Editing a nanobody against a Xanthomonadales thioesterase-like protein

The target is a thioesterase-like protein from Xanthomonadales: MTLPDTPLLARQLIQFMRSTIPLAKAMDLQLGGHDADSLTLFAPLQPNINDKGCAFGGSLVSVMTLSGWALVELALRQRGDDCDVFVGESTVRYLSPVWADFTSVARLPVDVGWAGFFRSLDSRGKARIEVSCVIPGDSGKPAATLIARFVAKRRAASAAVAGGTH

The starting nanobody, numbered sequentially along its chain: QVQLVETGGGLVQAGGSLRLSCAASGNISNVLLTGWFRQAPGKQRELVAAIIVGDLTRYADSVKGRFTISRDNTKGSVYLQMNSLKPEDTAVYYCAALILGRGGEVENYWGRGTQVTVSS

A model of the two together, with the target as the first chain:
Amino acid sequence: MTLPDTPLLARQLIQFMRSTIPLAKAMDLQLGGHDADSLTLFAPLQPNINDKGCAFGGSLVSVMTLSGWALVELALRQRGDDCDVFVGESTVRYLSPVWADFTSVARLPVDVGWAGFFRSLDSRGKARIEVSCVIPGDSGKPAATLIARFVAKRRAASAAVAGGTH
Amino acid sequence: QVQLVETGGGLVQAGGSLRLSCAASGNISNVLLTGWFRQAPGKQRELVAAIIVGDLTRYADSVKGRFTISRDNTKGSVYLQMNSLKPEDTAVYYCAALILGRGGEVENYWGRGTQVTVSS
Repeated sequence: MTLPDTPLLARQLIQFMRSTIPLAKAMDLQLGGHDADSLTLFAPLQPNINDKGCAFGGSLVSVMTLSGWALVELALRQRGDDCDVFVGESTVRYLSPVWADFTSVARLPVDVGWAGFFRSLDSRGKARIEVSCVIPGDSGKPAATLIARFVAKRRAASAAVAGGTH
Repeated sequence: QVQLVETGGGLVQAGGSLRLSCAASGNISNVLLTGWFRQAPGKQRELVAAIIVGDLTRYADSVKGRFTISRDNTKGSVYLQMNSLKPEDTAVYYCAALILGRGGEVENYWGRGTQVTVSS
């Protein structure tokens, strides 16, 4: 039988995110879209406002981080890989205020691909990948950018079961 | 290194239709967003419609239900179908793209624009 349709997996992943990460639910994050190399999260402005009525910087970095996390998690689920995904190091730039509902588009940078990532995961049970995330502004320029390294690790219990008998 | 060229502008009576086309040349492999922006004299440039990678579309409230953005995946061209045009739609319309470059840098490209004039 065919694997679950990718749009279904992506929607299930965002439902999982909202149900297991209380701040993701509080920010009211929704799936904006996806393809093989990208994932977009949508966030309404209202639950994410600061004292000035524009988007809170903590929400901006959180939505960008979660969009990158979701891109990696979706790729793992599409392969049936059972992993924990963590963000390691990230750099955020805040370029202009955000005065409306916003999106974060996560995408692999130029010269970064899934092949090396999955090769490392298959051989070592651990892999790293760099992801770029962008919140477009209303002027056609980015309002915020983030670049982050994510780490995927196969579950220790799975590794213990696979290798520990005898 | 990316060039964007708009076509399809012109003069049309209120209630009429126009279709704008945006042709892209150069390396467009890492496009994040392509969209249409417009600027009327004395006004700030504003978003009209955008298509984000993964086919999410956005529209300004003033054009919802009247304008449709679409993409030809084989050519990479982006179109704006403008129906039920009103005099307040009069503006220069620009095609713009956000493209992810090396090191996570986001590059912003603009066409020269095409004039749309809606007479009453």

Every structure and outcome here comes from prediction, and none from measurement.

1. The first mutant is V53I/L98T/G101Y. In the starting nanobody, V53 in CDR2 rests on target S38, while in CDR3, L98 lies against target P136 and K141, and G101 grazes target V110. The combination is predicted to be strongly deleterious, so the starting design remains the current lead. No reliable pose emerges, and the three edits cannot be judged separately.

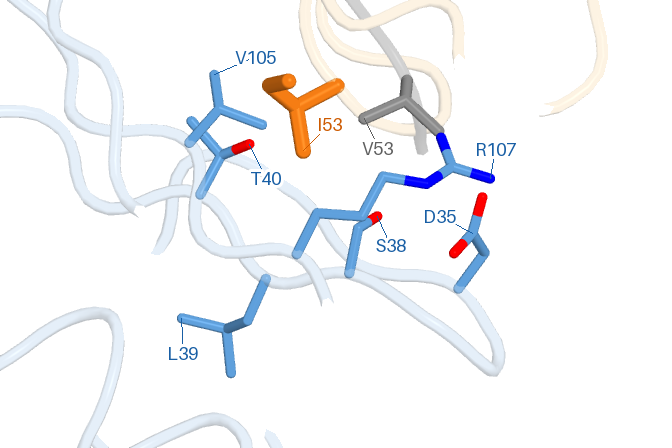
V53I overlaid on the earlier pose near target S38, T40 and R107, with the old side chain gray, the new one orange and target residues blue. The close-ups each come from a single predicted structure, whose polar contacts are dashed; some don't hold up in repeat predictions, and the text doesn't count them.

2. N30V/R102L/G104N spans CDR1 and CDR3. N30 brushes target residues R107 through V110, R102 contacts target V110 and forms a salt bridge with D111, and G104 skims target S132 and I147. This mutant comes out far behind in the prediction and cannot be placed with confidence. Leucine cannot make the salt bridge, a plausible cost, though the other edits may contribute.

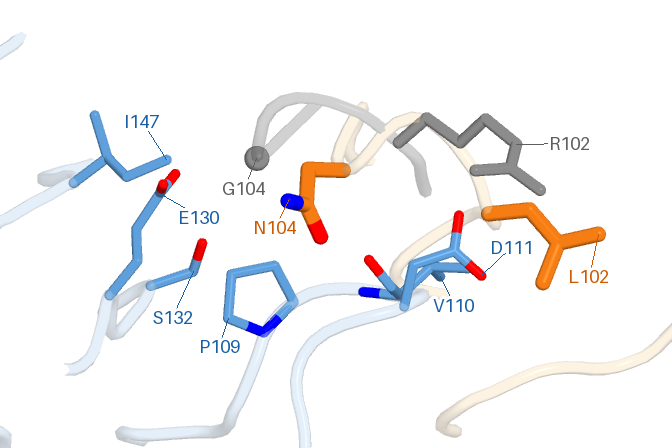
R102L and G104N overlaid on the earlier pose, with target V110, D111, S132 and I147.

3. L32R changes a CDR1 leucine that sits against target R107 and V134. It is predicted to impair binding severely. There is no trustworthy pose, but a long, positive side chain probably suits neither the hydrophobic valine nor the like-charged arginine.

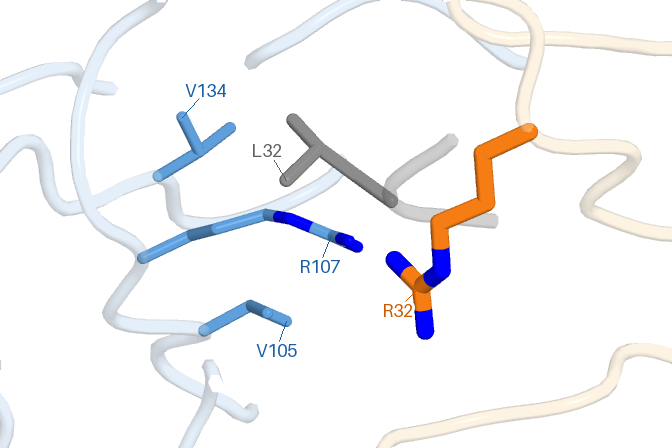
L32R overlaid on the earlier pose beside target V105, R107 and V134.

4. Next is S29Y/V53F/G104V. S29 in CDR1 makes a backbone hydrogen bond to target R107, V53 meets target S38, and G104 lies lightly against target S132 and I147. The prediction puts this mutant far behind, with no dependable pose. Every edit adds bulk, so crowding is possible, but its location is unclear.

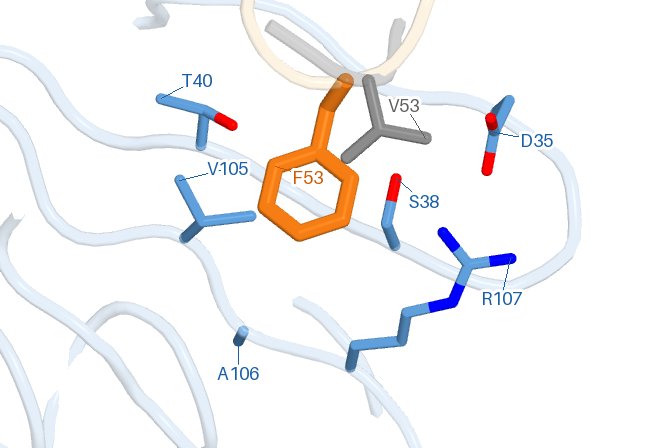
V53F overlaid on the earlier pose near target D35, S38, T40 and R107.

5. N30F alters only the CDR1 asparagine that brushes the target from R107 to V110. The edit is predicted to be highly deleterious. The model finds no convincing placement, which suggests that the light contact did not mean there was room for an aromatic ring.

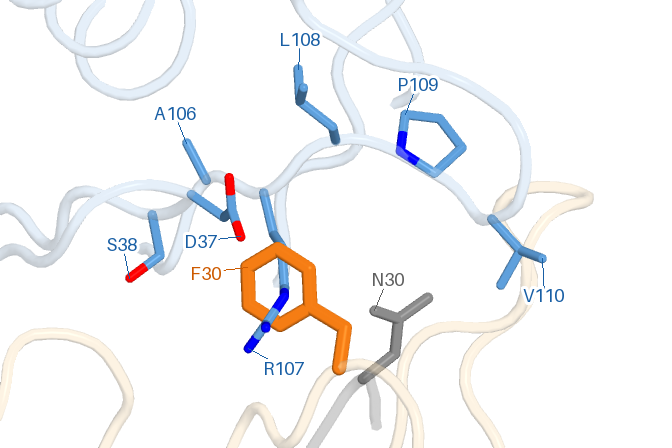
N30F overlaid on the earlier pose beside target R107, L108, P109 and V110.

6. G104N now appears alone, at the CDR3 glycine that hardly reaches target S132 and I147. It is predicted to improve binding and becomes the current lead. N104 settles against target P109 and I147, probably filling space that glycine left empty. Mutant 2 also carried this edit, so its setback points to N30V, R102L or their combination with it.

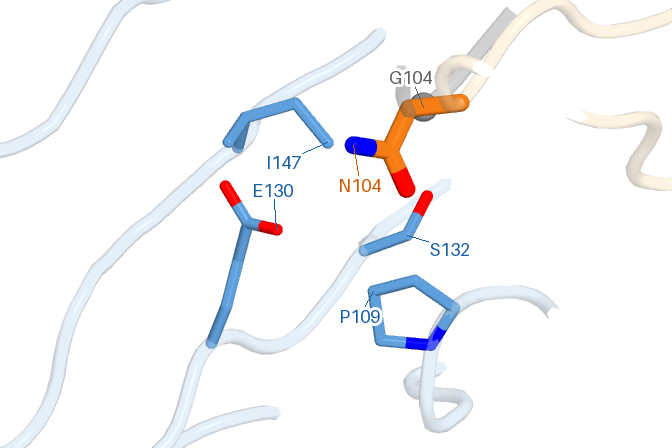
G104N with target P109, E130, S132 and I147.

7. L32F returns to the leucine resting on target R107 and V134. The mutant comes out far behind the current lead in the prediction. F32 keeps V134 but loses R107. Nanobody N30, V31 and N104 gain hydrogen bonds, yet I52, L98 and R102 lose their packing on target T103, P136 and V110, respectively. The ring seems to unsettle the wider fit, and with L32R this suggests that the site prefers a compact aliphatic side chain.

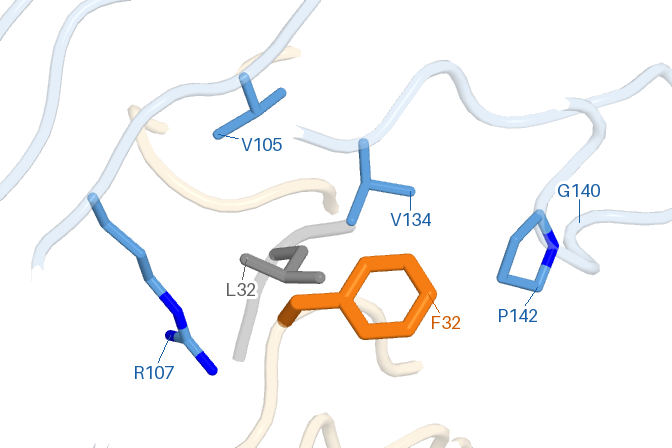
L32F with target V105, R107 and V134.

8. R58F replaces a CDR2 arginine that forms a salt bridge with target D138 in the current lead. A large loss of binding is predicted, and no credible pose remains. Phenylalanine offers neither charge nor side-chain hydrogen bonds, which may matter near the acidic target residues D101 and D138.

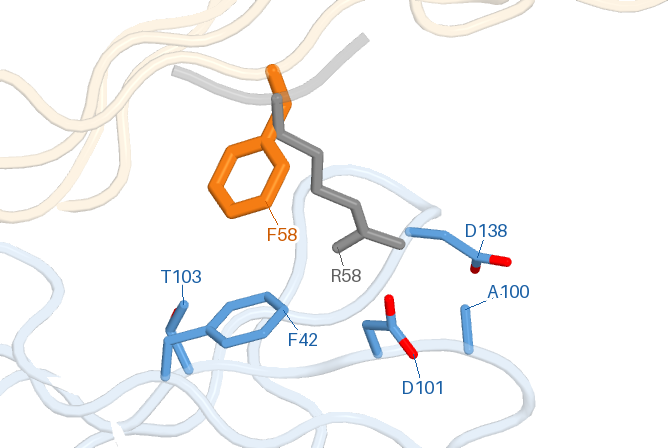
R58F with target F42, D101, T103 and D138.

9. N30S/N104G/V106M restores glycine at 104 alongside two other edits. N30 grazes target R107 and V110, N104 lies on target P109 and I147, and V106 in CDR3 contacts target V134 and P142. Together they are predicted to be strongly deleterious, leaving the pose uncertain. Reversing G104N probably costs something, but the starting design had a pose with glycine there, so the other edits likely contribute.

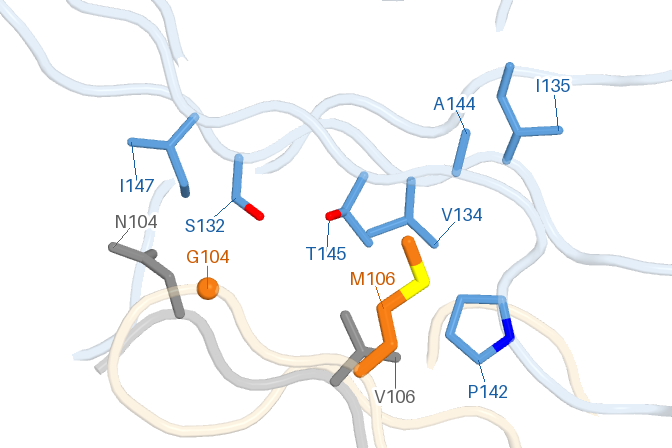
N104G and V106M overlaid on the earlier pose, with target V134, P142 and I147.

10. L56F changes a CDR2 leucine that, in the current lead, rests on target G32. The edit is predicted to be beneficial and joins G104N in the current lead. F56 keeps G32 and also reaches target F42 and T103, while nanobody R58 now leans on F42. Glycine leaves the target strand exposed, and a flat ring probably covers it well while meeting the neighboring phenylalanine.

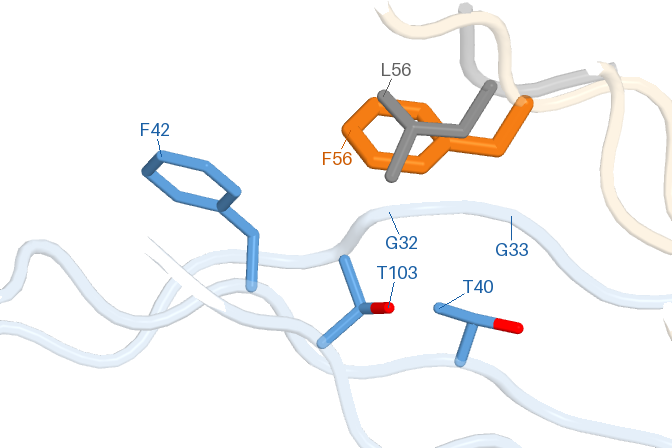
L56F with target G32, F42 and T103.

11. I52Y edits a CDR2 isoleucine lying across target T40, T103 and V105. It is predicted to be neutral and is not carried forward. Y52 keeps T103 and V105 but trades T40 for P136. Nanobody R58 gains contact with target D101, and N104 gains a hydrogen bond to target E130. These gains may simply offset what is lost.

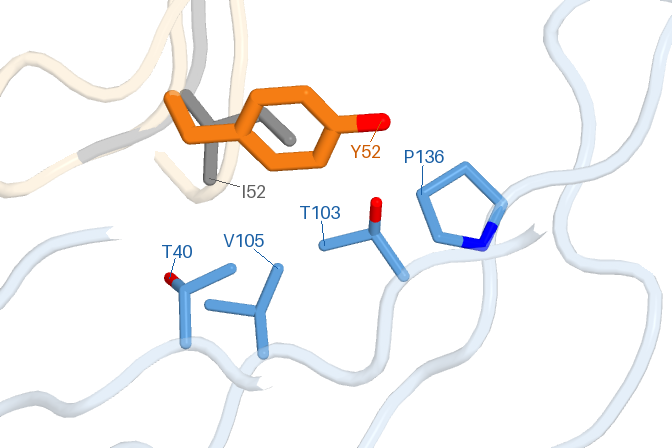
I52Y with target T40, T103, V105 and P136.

12. F56N puts a small polar residue in place of the ring that covers target G32, F42 and T103. The prediction has it far behind. N56 touches G32 and hydrogen-bonds to its backbone, but loses F42 and T103. Nanobody R58 also leaves F42 and regains its salt bridge with target D138. Taken with mutant 10, this suggests that broad nonpolar coverage is worth more here than those polar contacts.

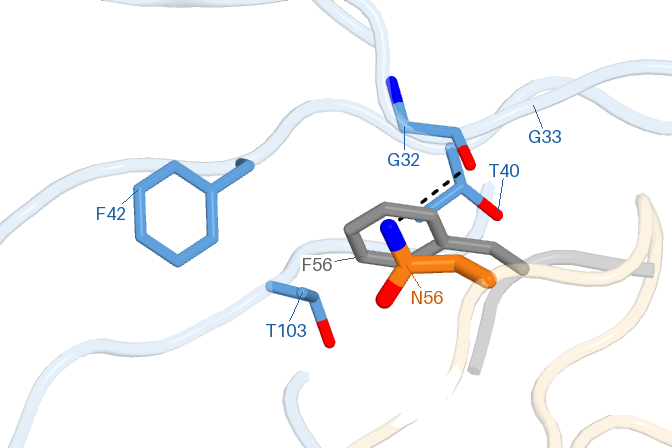
F56N with target G32, F42 and T103.

13. L33D/L100F/N108F edits three contacting residues. L33 in CDR1 rests on target P136. In CDR3, L100 lies on target R107 and S132, while N108 touches target K141 and hydrogen-bonds to the backbone of G140. The set is predicted to impair binding greatly and yields no reliable pose. A charge against proline, extra bulk at 100 and a lost hydrogen bond are all possible causes.

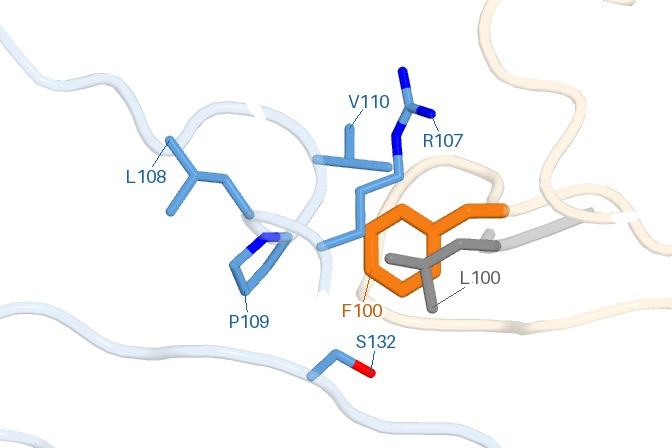
L100F overlaid on the earlier pose near target R107, P109 and S132.

14. L100D introduces an acid where leucine meets target R107 and S132. It is predicted to be strongly deleterious. The nanobody adopts a different pose, in which D100 forms a salt bridge with target R11 and a hydrogen bond with Q15. Although a nearby arginine might seem to invite an acid, the original site probably needs a nonpolar surface against that arginine's long side chain.

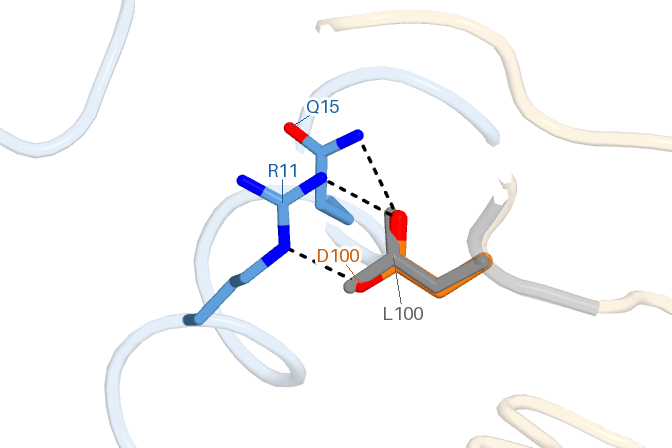
L100D with target R11 and Q15, the earlier nanobody overlaid on the new pose.

15. L98A shortens the CDR3 leucine that contacts target P136 and K141. This mutant comes out far behind in the prediction, without a dependable pose. Alanine is probably too short to reach the proline ring and the lysine's hydrocarbon stem, and it may also support the loop less well.

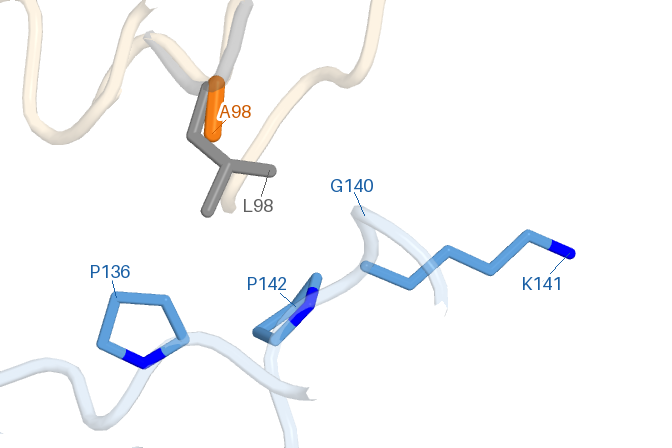
L98A overlaid on the earlier pose beside target P136, G140, K141 and P142.

16. L33M/I52Y/V53A combines edits in CDR1 and CDR2. L33 rests on target P136, I52 on target T40, T103 and V105, and V53 was seen earlier against target S38. The mutant comes out ahead in the prediction, and all three edits enter the current lead. M33 keeps P136, Y52 covers T103, V105 and P136, and A53 only grazes the surface around S38. Nanobody L32 gains target V105, V106 loses target V134, and the R58 and N104 contacts gained in mutant 11 return. Since I52Y alone was neutral, the gain presumably needs L33M, V53A or both. The smaller alanine may let the loops settle closer, but no mutant isolates that effect.

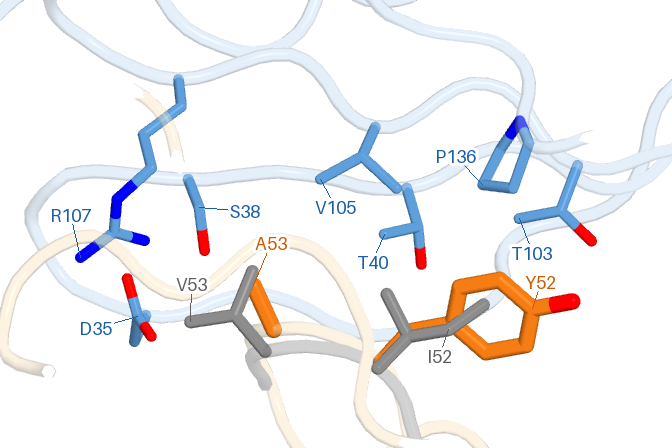
I52Y and V53A with target S38, T40, T103, V105 and P136.

17. S29V/Y52D/R102W touches every CDR. S29 makes its backbone hydrogen bond to target R107, Y52 covers target T103, V105 and P136, and R102 contacts target V110 and pairs with D111. Binding is predicted to be badly impaired, and no convincing pose emerges. Charge on a largely nonpolar patch and loss of the salt bridge are both plausible reasons.

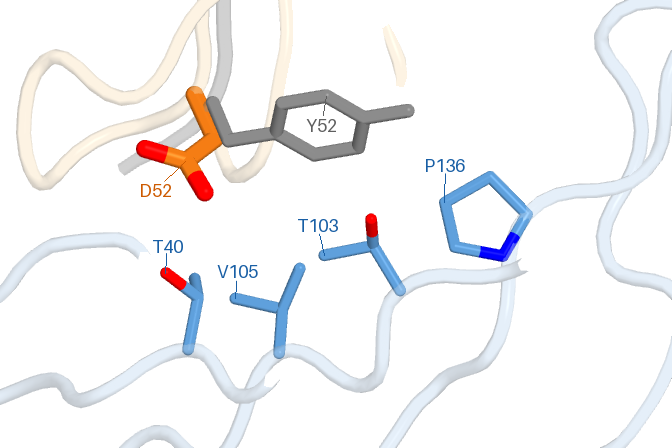
Y52D overlaid on the earlier pose near target T103, V105 and P136.

18. L100N swaps the leucine on target R107 and S132 for a neutral polar residue of similar size. It is predicted to be deleterious, a plain rather than a large setback, and the current lead stands. N100 hydrogen-bonds to S132 but gives up the packing on R107, and nanobody N104 loses its hydrogen bond to target E130. As with L100D, a polar group seems a poor substitute for leucine's nonpolar surface.

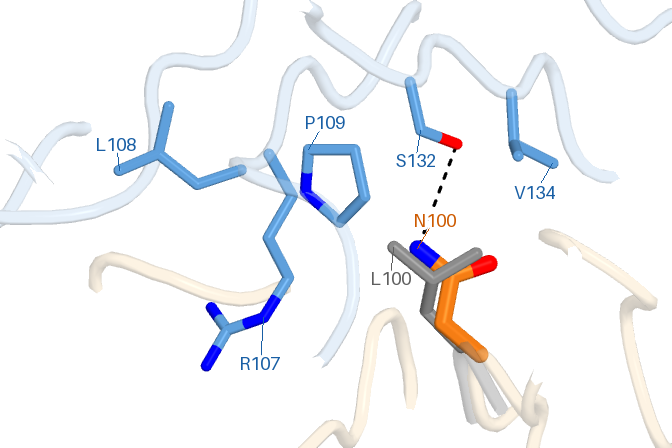
L100N with target R107, P109 and S132.

The best design overall is mutant 16, which carries L33M/I52Y/V53A/L56F/G104N and comes out far ahead of the start, with a confidently predicted interface.

Its sequence is: QVQLVETGGGLVQAGGSLRLSCAASGNISNVLMTGWFRQAPGKQRELVAAIYAGDFTRYADSVKGRFTISRDNTKGSVYLQMNSLKPEDTAVYYCAALILGRGNEVENYWGRGTQVTVSS

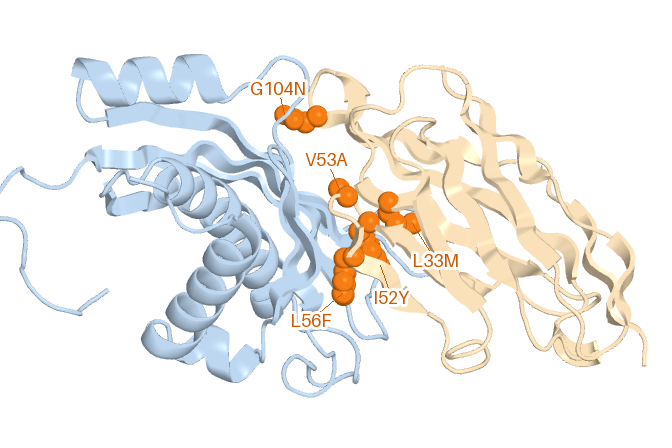
The final complex, with the target pale blue, the nanobody pale orange and side chains that differ from the start as orange spheres.

The predictions favor a binder that covers this target's strands and adjoining loops with closely fitted, mostly nonpolar side chains. Leucine is preferred at nanobody position 32, on target V105, R107 and V134; at 98, on target P136 and K141; and at 100, on target R107 and S132. Position 56 favors an aromatic ring over target G32, F42 and T103. Position 52 accepts isoleucine or tyrosine, while M33 and A53 are supported only in combination with Y52.

Among polar residues, the predictions favor arginine at 58, beside target F42 and D101, and asparagine at 104, by target P109, I147 and E130. The final model also keeps the salt bridge from R102 to target D111 and the hydrogen bonds from S29 to target R107 and from N108 to target G140, though none is tested alone. The changes to avoid are aromatic rings at 30, 32 or 58, positive charge at 32, truncation at 98, and small polar or acidic replacements for the nonpolar side chains at 56 and 100, even when these offer a new hydrogen bond.